User: The target is the chaperone NapD from Colwelliaceae.

Target sequence: MTSETTKQAEFHVASFVAQITPTCEDEFKDLITAIPGAEVHAISETGKIVFTIEATQQYIIGNYIDTIKSNTGLLTLAPVYHQYITEE

Starting antibody Fv, with heavy (HC) and light (LC) chains each numbered sequentially: VH: EVQLVQSGAEVKKPGSSVKVSCKASGGTFRFMTISWVRQAPGQGLEWMGAIVIIYDKTNYAQKFQGRVTITADESTSTAYMELSSLRSEDTAVYYCARIRGPSMWFGYWGQGTLVTVSS VL: NFMLTQPHSVSESPGKTVTISCTRSSGSITGMPVQWYQQRPGSAPTTVIYENNKRPSGVPDRFSGSIDSSSNSASLTISGLKTEDEADYYCQSFDIDNPAQVFGGGTKLTVL

Predicted structure:
């Protein structure tokens, strides 16, 4: 990723499925909700959580994922898609 | 415009493997997510798996776990699907497709690759 | 792990309206968005509905999608049927637990 000053505006969306220790679900949802551009989309019957992160640069998503991975309630984290869009 | 161009038809013997390629153009390959979907003659669509290229992360359908390997080569902008231990019921058209949006819909499809498994 | 069940075939006359159902076997149909694909013989599928009820550019507005949470199903409705609409139609959604994409079994639409 180049700096914002050297590229056209970029728009990245990535989706993840997280498996969380059951007693930590609310804390995890709060963590995701506090991240700018992130959203919890769905929770499965088994307690897996689907969330997205949108950002103008790919590295911003990466930095947030590093923060999420440090959460002690996180058992697994799987990316399920990534999309890149350029503005006109 | 994104285009996905697949390798040509193949005829294979039972017990062998096939590797189908999917060359992407018209976008930034490392930011794509490529799925593989097959369709046996007269049958429906069956998702096999996907690769999230930037993370080098694959997700496989349970039915194909252990037999399918999905890879990507950024230097050639090409994704691959390899299916091993082929059986006659693996005869199908194999499609690559690009996932789009948070609903994960298939916005772009390759032309399909017929793989025939016959003795 | 869920299945999406579609009728095997439907038929209707030109100019009329047809609805193709897609019933989710477990978990809520509202859990993840539903897509619809059209496939003509010999061709790759194309998207006619994404995110439950949105149309990609170029898809006529006579194609519409809806969700019915009470029957746990999605529907594709095609009004003003044309002979060119004769095709196979598939619904699709995401299974969070696998994770995996799930297709319905497909519906053959015949326009008589």
């Amino acid at each position: 990723m180049t700096s914002e000053t050297t590229k056209q505006a970029e728009f990245h969306v990535a989706s993840f499925v997280a498996q969380i220790t059951p007693t930590c679900e609310d804390e995890f949802k709060d963590l995701i909700t506090a991240i700018p551009g992130a959203e919890v989309h769905a929770i499965s019957e088994t307690g897996k959580i689907v969330f997205t992160i949108e950002a103008t640069q790919q590295y911003i998503i990466g930095n947030y994922i590093d923060t999420i991975k440090s959460n002690t309630g996180l058992l697994t984290l799987a990316p399920v898609y990534h999309q890149y869009i350029t503005e006109e | 415009e994104v285009q996905l161009v697949q390798s040509g038809a193949e005829v294979k013997k039972p017990g062998s493997s096939v590797k189908v390629s999917c060359k992407a153009s018209g976008g930034t390959f490392r930011f794509m997510t490529i799925s593989w979907v097959r369709q046996a003659p007269g049958q429906g669509l069956e998702w096999m798996g996907a690769i999230v290229i930037i993370y080098d992360k694959t997700n496989y359908a349970q039915k194909f776990q252990g037999r399918v390997t999905i890879t990507a080569d950024e230097s050639t902008s090409t994704a691959y699907m390899e299916l091993s231990s082929l059986r006659s019921e693996d005869t199908a058209v194999y499609y690559c497709a690009r996932i789009r949006g948070p609903s994960m819909w298939f916005g772009y499809w390759g032309q399909g690759t017929l793989v025939t498994v016959s003795s | 792990n869920f299945m999406l069940t579609q009728p095997h075939s439907v038929s209707e006359s030109p100019g009329k309206t047809v609805t193709i159902s897609c019933t989710r076997s477990s978990g809520s149909i509202t859990g993840m968005p539903v897509q619809w694909y059209q496939q003509r013989p010999g061709s790759a599928p194309t998207t006619v509905i994404y995110e439950n009820n949105k149309r990609p550019s170029g898809v006529p507005d006579r194609f519409s999608g809806s969700i019915d949470s009470s029957s746990n199903s999605a529907s594709l409705t095609i009004s003003g049927l044309k002979t060119e609409d004769e095709a196979d139609y598939y619904c699709q959604s995401f299974d969070i637990d696998n994770p995996a994409q799930v297709f319905g079994g497909g519906t053959k639409l015949t326009v008589l």

Advisor: All structures and outcomes here are computed predictions, and none has been confirmed by experiment.

User: HC Thr33 rests against NapD Tyr81 and hydrogen-bonds to the backbone of His82. What is the predicted effect of HC Thr33→His on binding?

Advisor: Negative, and strongly so. No reliable binding pose emerges, so there are no new contacts to read. The imidazole may be too bulky to sit so near the target's backbone. The starting design remains the parent.

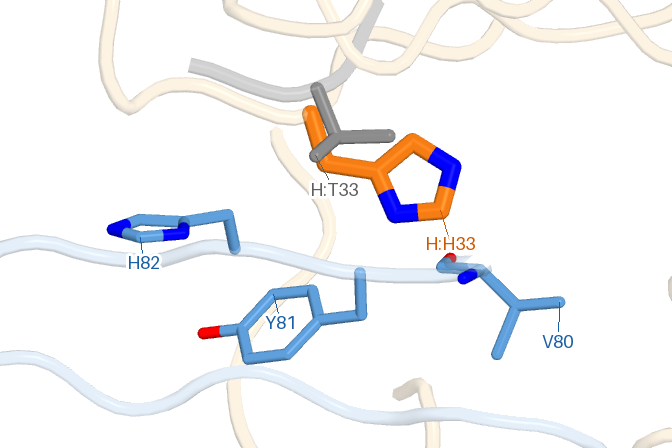
HC Thr33→His beside NapD Val80, Tyr81 and His82, with the old side chain gray, the new one orange and target residues blue. Each close-up shows one of several predicted models, with close polar atoms joined by dashes; only those that persist from model to model count as bonds in the text.

User: HC Arg100 only grazes NapD Gln83. Does the HC Arg100→Gln variant hold the target more tightly?

Advisor: Seemingly not; its predicted grip stays similar, and the parent stays. Glutamine also just brushes Gln83, which may be why little changes, although HC Tyr55 loses its hydrogen bond to NapD His82.

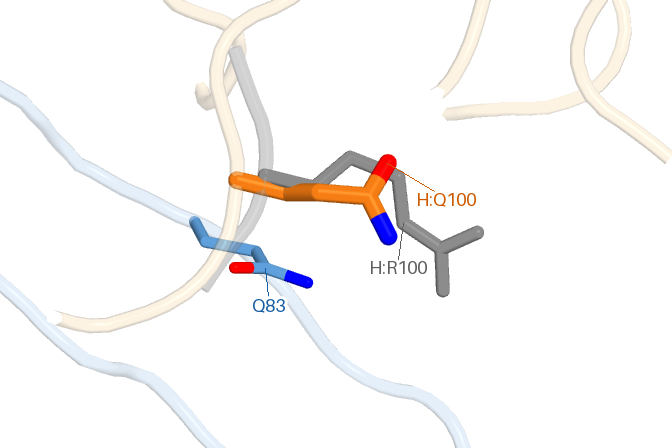
HC Arg100→Gln beside NapD Gln83.

User: Back at the threonine that meets NapD Tyr81 and His82, is HC Thr33→Asn likely to hurt the interaction?

Advisor: Yes, it is predicted to hurt badly. The antibody cannot be placed with confidence. Asparagine can form hydrogen bonds, but its longer amide probably cannot reproduce the geometry of threonine's hydroxyl.

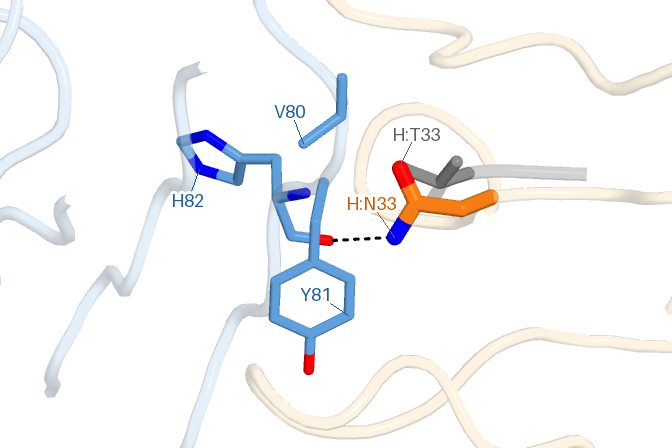
HC Thr33→Asn beside NapD Val80, Tyr81 and His82.

User: HC Tyr55 lies against NapD Phe16, Pro79 and His82, hydrogen-bonding to the last, while HC Arg100 skims Gln83. Characterise the outcome of HC Tyr55→Thr with HC Arg100→Thr.

Advisor: Severely impaired predicted binding, without a dependable pose. Losing the aromatic ring is the likelier cause, given how little the arginine touches, but this variant does not separate the mutations.

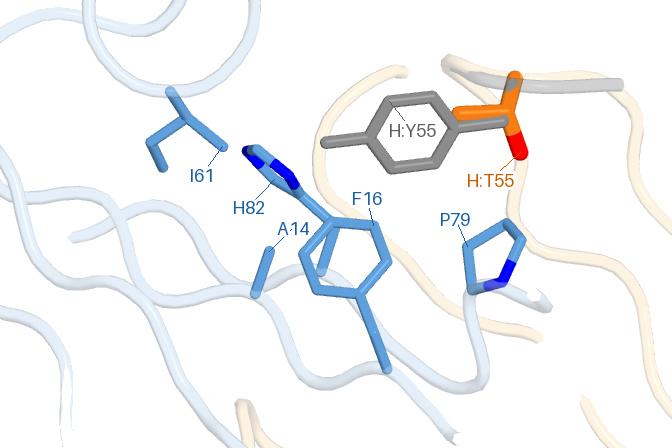
HC Tyr55→Thr, laid onto the parent's pose, near NapD Phe16, Pro79 and His82.

User: HC Thr28 lightly touches NapD Tyr84, and HC Lys57 leans on Pro79. What is the effect of HC Thr28→Ser with HC Lys57→Ser?

Advisor: Positive in the prediction, and this variant becomes the parent. Both serines keep the old contacts. Elsewhere, HC Thr33 stops packing against NapD Tyr81, and LC Ile96 leaves NapD Ala42. The contacts do not explain the gain, and neither mutation can be credited alone.

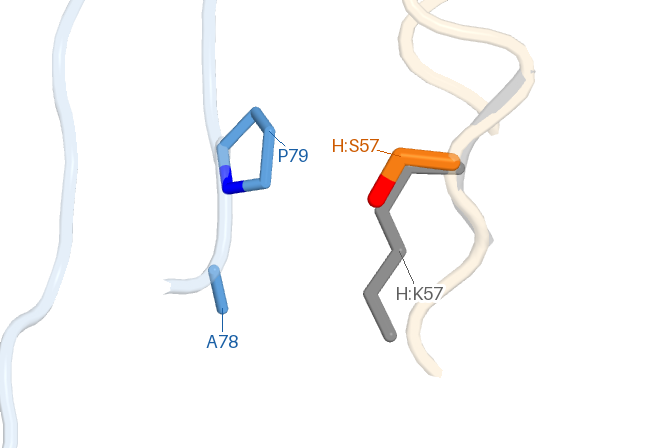
HC Lys57→Ser beside NapD Ala78 and Pro79.

User: LC Ile96 nestles against NapD Ser44, Lys48 and Val50. Does LC Ile96→Arg give a tighter hold?

Advisor: Seemingly not; the modelled grip loosens sharply. Arginine touches NapD Ala42 and Val50 but gives up Ser44 and Lys48. LC Phe94 also loses its packing with NapD Val17, as does LC Asp97 with NapD Thr46. A positive charge probably suits this partly hydrophobic patch beside Lys48 poorly.

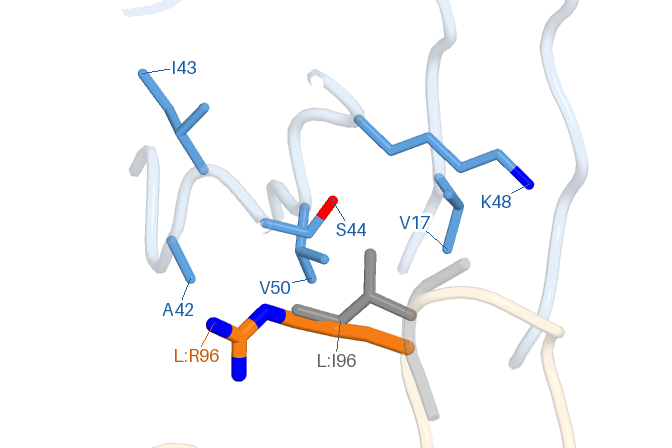
LC Ile96→Arg among NapD Ala42, Ser44, Lys48 and Val50.

User: LC Asp97 hydrogen-bonds to NapD Ser44 and Thr46, packs against Thr46, and bonds through its backbone to Lys48. Is LC Asp97→Pro likely to hurt?

Advisor: Yes, binding is expected to weaken. Only the backbone bond to Lys48 survives at this position, as proline has no polar side chain to offer the two hydroxyls. Its ring may also reshape the loop, since LC Phe94 loses NapD Val17 and LC Ile96 loses NapD Ser44 and Lys48.

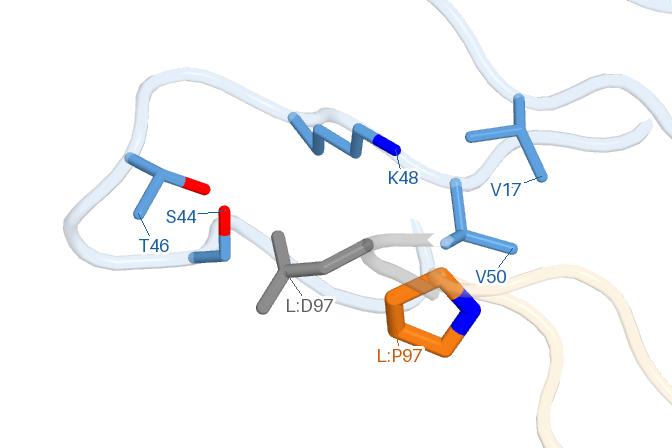
LC Asp97→Pro near NapD Ser44, Thr46 and Lys48.

User: LC Phe94 presses against NapD Val17 and Val80. Characterise the outcome of LC Phe94→Val.

Advisor: Impaired binding, as modelled. Valine makes no lasting contact with the target and is probably too short to reach this hydrophobic pair. Packing also disappears between HC Val52 and NapD Pro79, and between LC Ile96 and NapD Lys48.

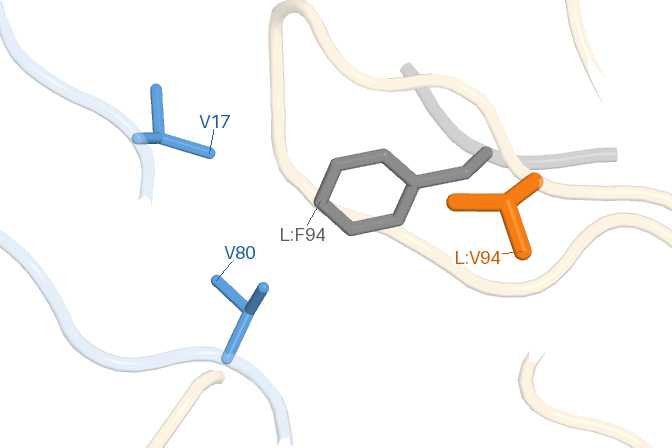
LC Phe94→Val beside NapD Val17 and Val80.

User: HC Asn59 hydrogen-bonds to the backbone of NapD Pro79. What is the computed effect of HC Asn59→Asp?

Advisor: Negative. Aspartate finds no stable contact, and LC Phe94 and LC Pro99 both come off NapD Val80. Asparagine's amide can donate a hydrogen bond to the Pro79 carbonyl and a carboxylate cannot, which likely explains the drop despite their similar shapes.

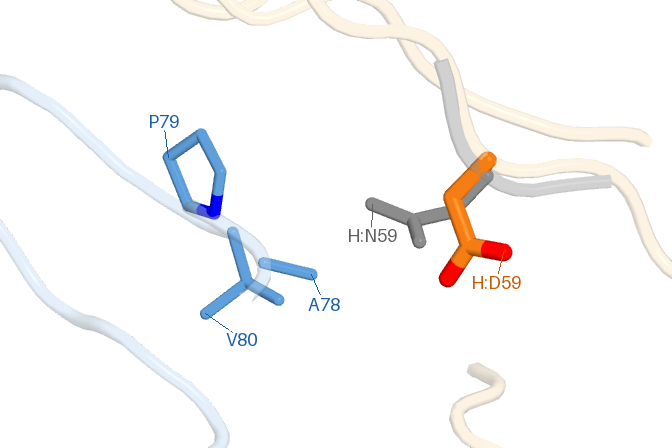
HC Asn59→Asp beside NapD Ala78, Pro79 and Val80.

User: In the current parent, HC Tyr55 packs against NapD Pro79 and His82 and hydrogen-bonds to His82. Does the HC Tyr55→His variant hold on more tightly?

Advisor: Seemingly not; its predicted grip loosens. Histidine keeps Pro79 but loses both interactions with His82, suggesting that the smaller ring cannot span the two residues.

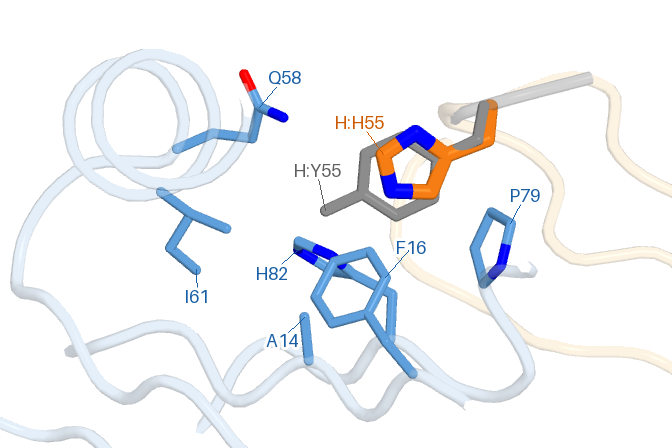
HC Tyr55→His near NapD Phe16, Pro79 and His82.

User: HC Thr33 bonds to the backbone of NapD His82, and the backbone of HC Gly101 bonds to NapD Tyr81 and Gln83. Is HC Thr33→Ser with HC Gly101→Leu likely to hurt?

Advisor: Yes, the predicted loss is large. Serine keeps the His82 bond and packs against Tyr81. Leucine touches NapD Val13, Tyr81 and Gln83 and retains the backbone bond to Gln83, but not to Tyr81. LC Pro99 also loses NapD Val80. The loop may need glycine's small size or flexibility, though either mutation could be responsible.

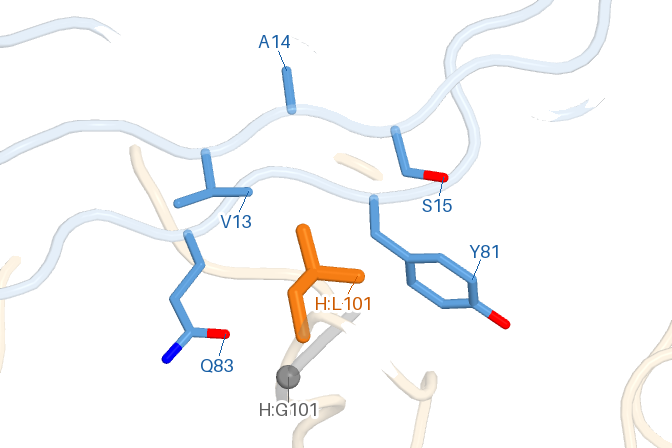
HC Gly101→Leu near NapD Val13, Tyr81 and Gln83.

User: Returning to the isoleucine against NapD Ser44, Lys48 and Val50, characterise the outcome of LC Ile96→Trp.

Advisor: Essentially unchanged predicted binding, so isoleucine stays. Tryptophan covers NapD Ala42, Ile43, Ser44 and Val50 but not Lys48. HC Tyr55 gains packing with NapD Ile65 and LC Asp97 with NapD Ser44, while LC Phe94 loses NapD Val17. Gains and losses may cancel, and the patch seems to tolerate bulk better than positive charge.

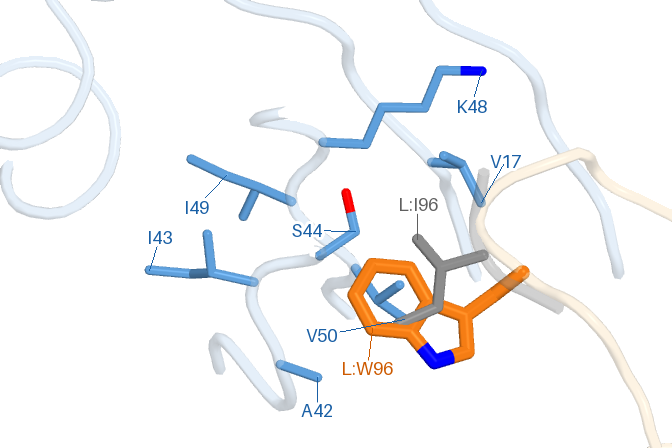
LC Ile96→Trp among NapD Ala42, Ile43, Ser44 and Val50.

User: HC Arg100 now makes glancing contact with NapD Tyr81 and Gln83. What is the effect of HC Arg100→Leu?

Advisor: Positive, by the prediction, and the leucine joins the parent. It packs against Gln83, and HC Thr33 regains its packing with NapD Tyr81. A compact, branched hydrophobic side chain probably settles here better than flexible, polar arginine or glutamine.

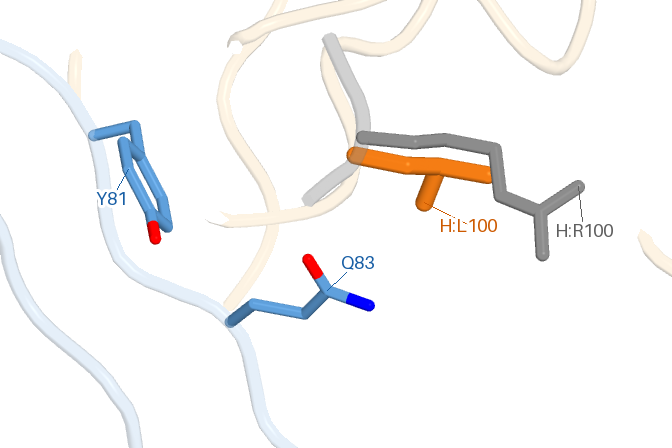
HC Arg100→Leu beside NapD Tyr81 and Gln83.

User: LC Pro99 sits against NapD Val80. Does LC Pro99→Ile tighten the hold?

Advisor: Seemingly yes; predicted binding improves, and this variant becomes the parent. Isoleucine contacts NapD Val17 instead of Val80. Other antibody residues still cover Val80, so the shift may bury the hydrophobic pair more fully.

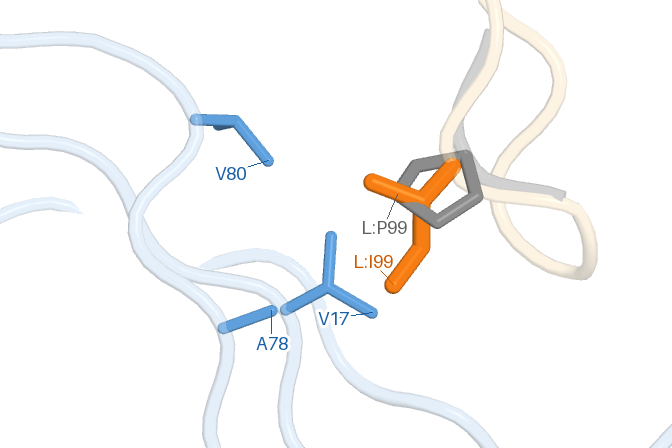
LC Pro99→Ile near NapD Val17, Ala78 and Val80.

User: HC Val52 lies across NapD Pro79, Val80 and Tyr81, while LC Gly27 just reaches NapD Glu45. Is HC Val52→Leu with LC Gly27→Lys likely to hurt?

Advisor: Yes, modelled binding is much weaker. Leucine keeps valine's partners, and lysine packs against Glu45. However, HC Tyr55 loses NapD Phe16, HC Ser57 loses NapD Pro79, and LC Ile96 loses NapD Lys48. The larger leucine may displace its neighbours, but its effect cannot be separated from the lysine's.

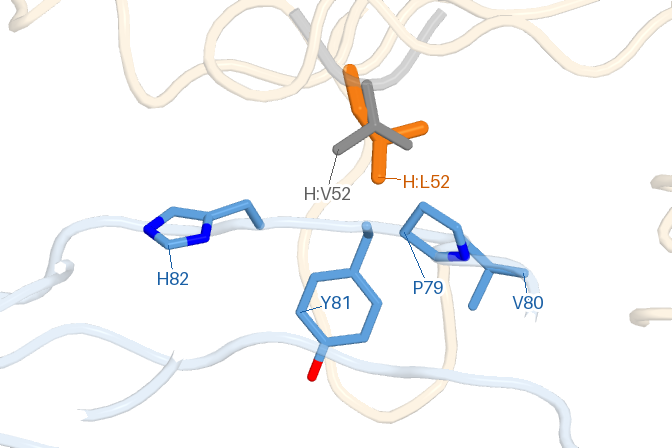
HC Val52→Leu beside NapD Pro79, Val80, Tyr81 and His82.

User: LC Met32 makes only faint contact with NapD Ala42. Characterise the outcome of LC Met32→Phe.

Advisor: About the same predicted binding, so the parent is kept. Phenylalanine meets NapD Val50, and HC Gly101 gains a backbone hydrogen bond to NapD Tyr81. The contacts do not show why this brings no benefit.

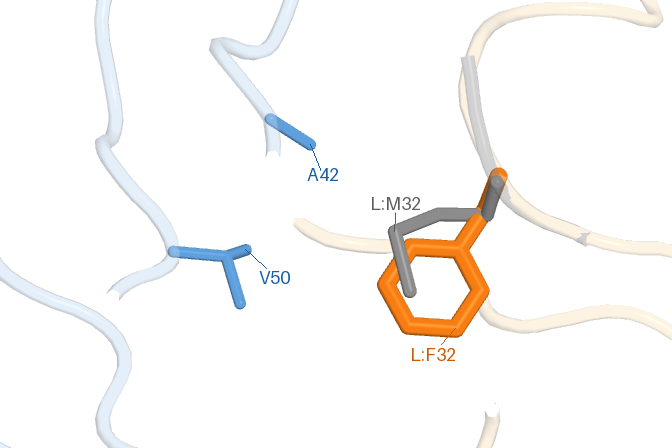
LC Met32→Phe beside NapD Ala42 and Val50.

User: Which design ranks best overall?

Advisor: The one carrying HC Thr28→Ser, HC Lys57→Ser, HC Arg100→Leu and LC Pro99→Ile. Its predicted binding is far better than the starting design's, and its interface is modelled with confidence.

Its sequence: VH: EVQLVQSGAEVKKPGSSVKVSCKASGGSFRFMTISWVRQAPGQGLEWMGAIVIIYDSTNYAQKFQGRVTITADESTSTAYMELSSLRSEDTAVYYCARILGPSMWFGYWGQGTLVTVSS VL: NFMLTQPHSVSESPGKTVTISCTRSSGSITGMPVQWYQQRPGSAPTTVIYENNKRPSGVPDRFSGSIDSSSNSASLTISGLKTEDEADYYCQSFDIDNIAQVFGGGTKLTVL

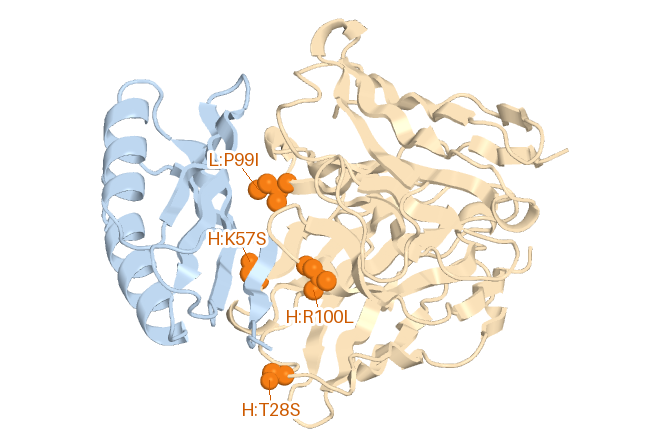
The whole final complex, with NapD pale blue, the antibody pale orange and the side chains that differ from the start as orange spheres.

User: What does this target want from a binder?

Advisor: The predictions favor a close fit along the NapD strand from Pro79 to Tyr84. HC Phe31, Val52, Ile54, Tyr55 and Met104 supply much of the packing, though Phe31, Ile54 and Met104 are untested by mutation. Among the residues compared, the heavy chain does best with tyrosine's long aromatic reach at 55, a small hydroxyl side chain at 33, a hydrogen-bond donor at 59 and leucine at 100. Serines at HC 28 and 57 are favored as a pair.

On the light chain, the predictions favor hydrophobic Phe94 and Ile99 around NapD Val17. LC 96 does best uncharged and hydrophobic against NapD Val50, and LC Asp97 supplies hydrogen bonds to NapD Ser44 and Thr46.

They argue against larger side chains at HC 33, smaller ones at HC 55 or LC 94, a carboxylate at HC 59, arginine at LC 96 and proline at LC 97. Enlarging HC Val52 or HC Gly101 also looks risky, although that evidence comes only from paired mutations.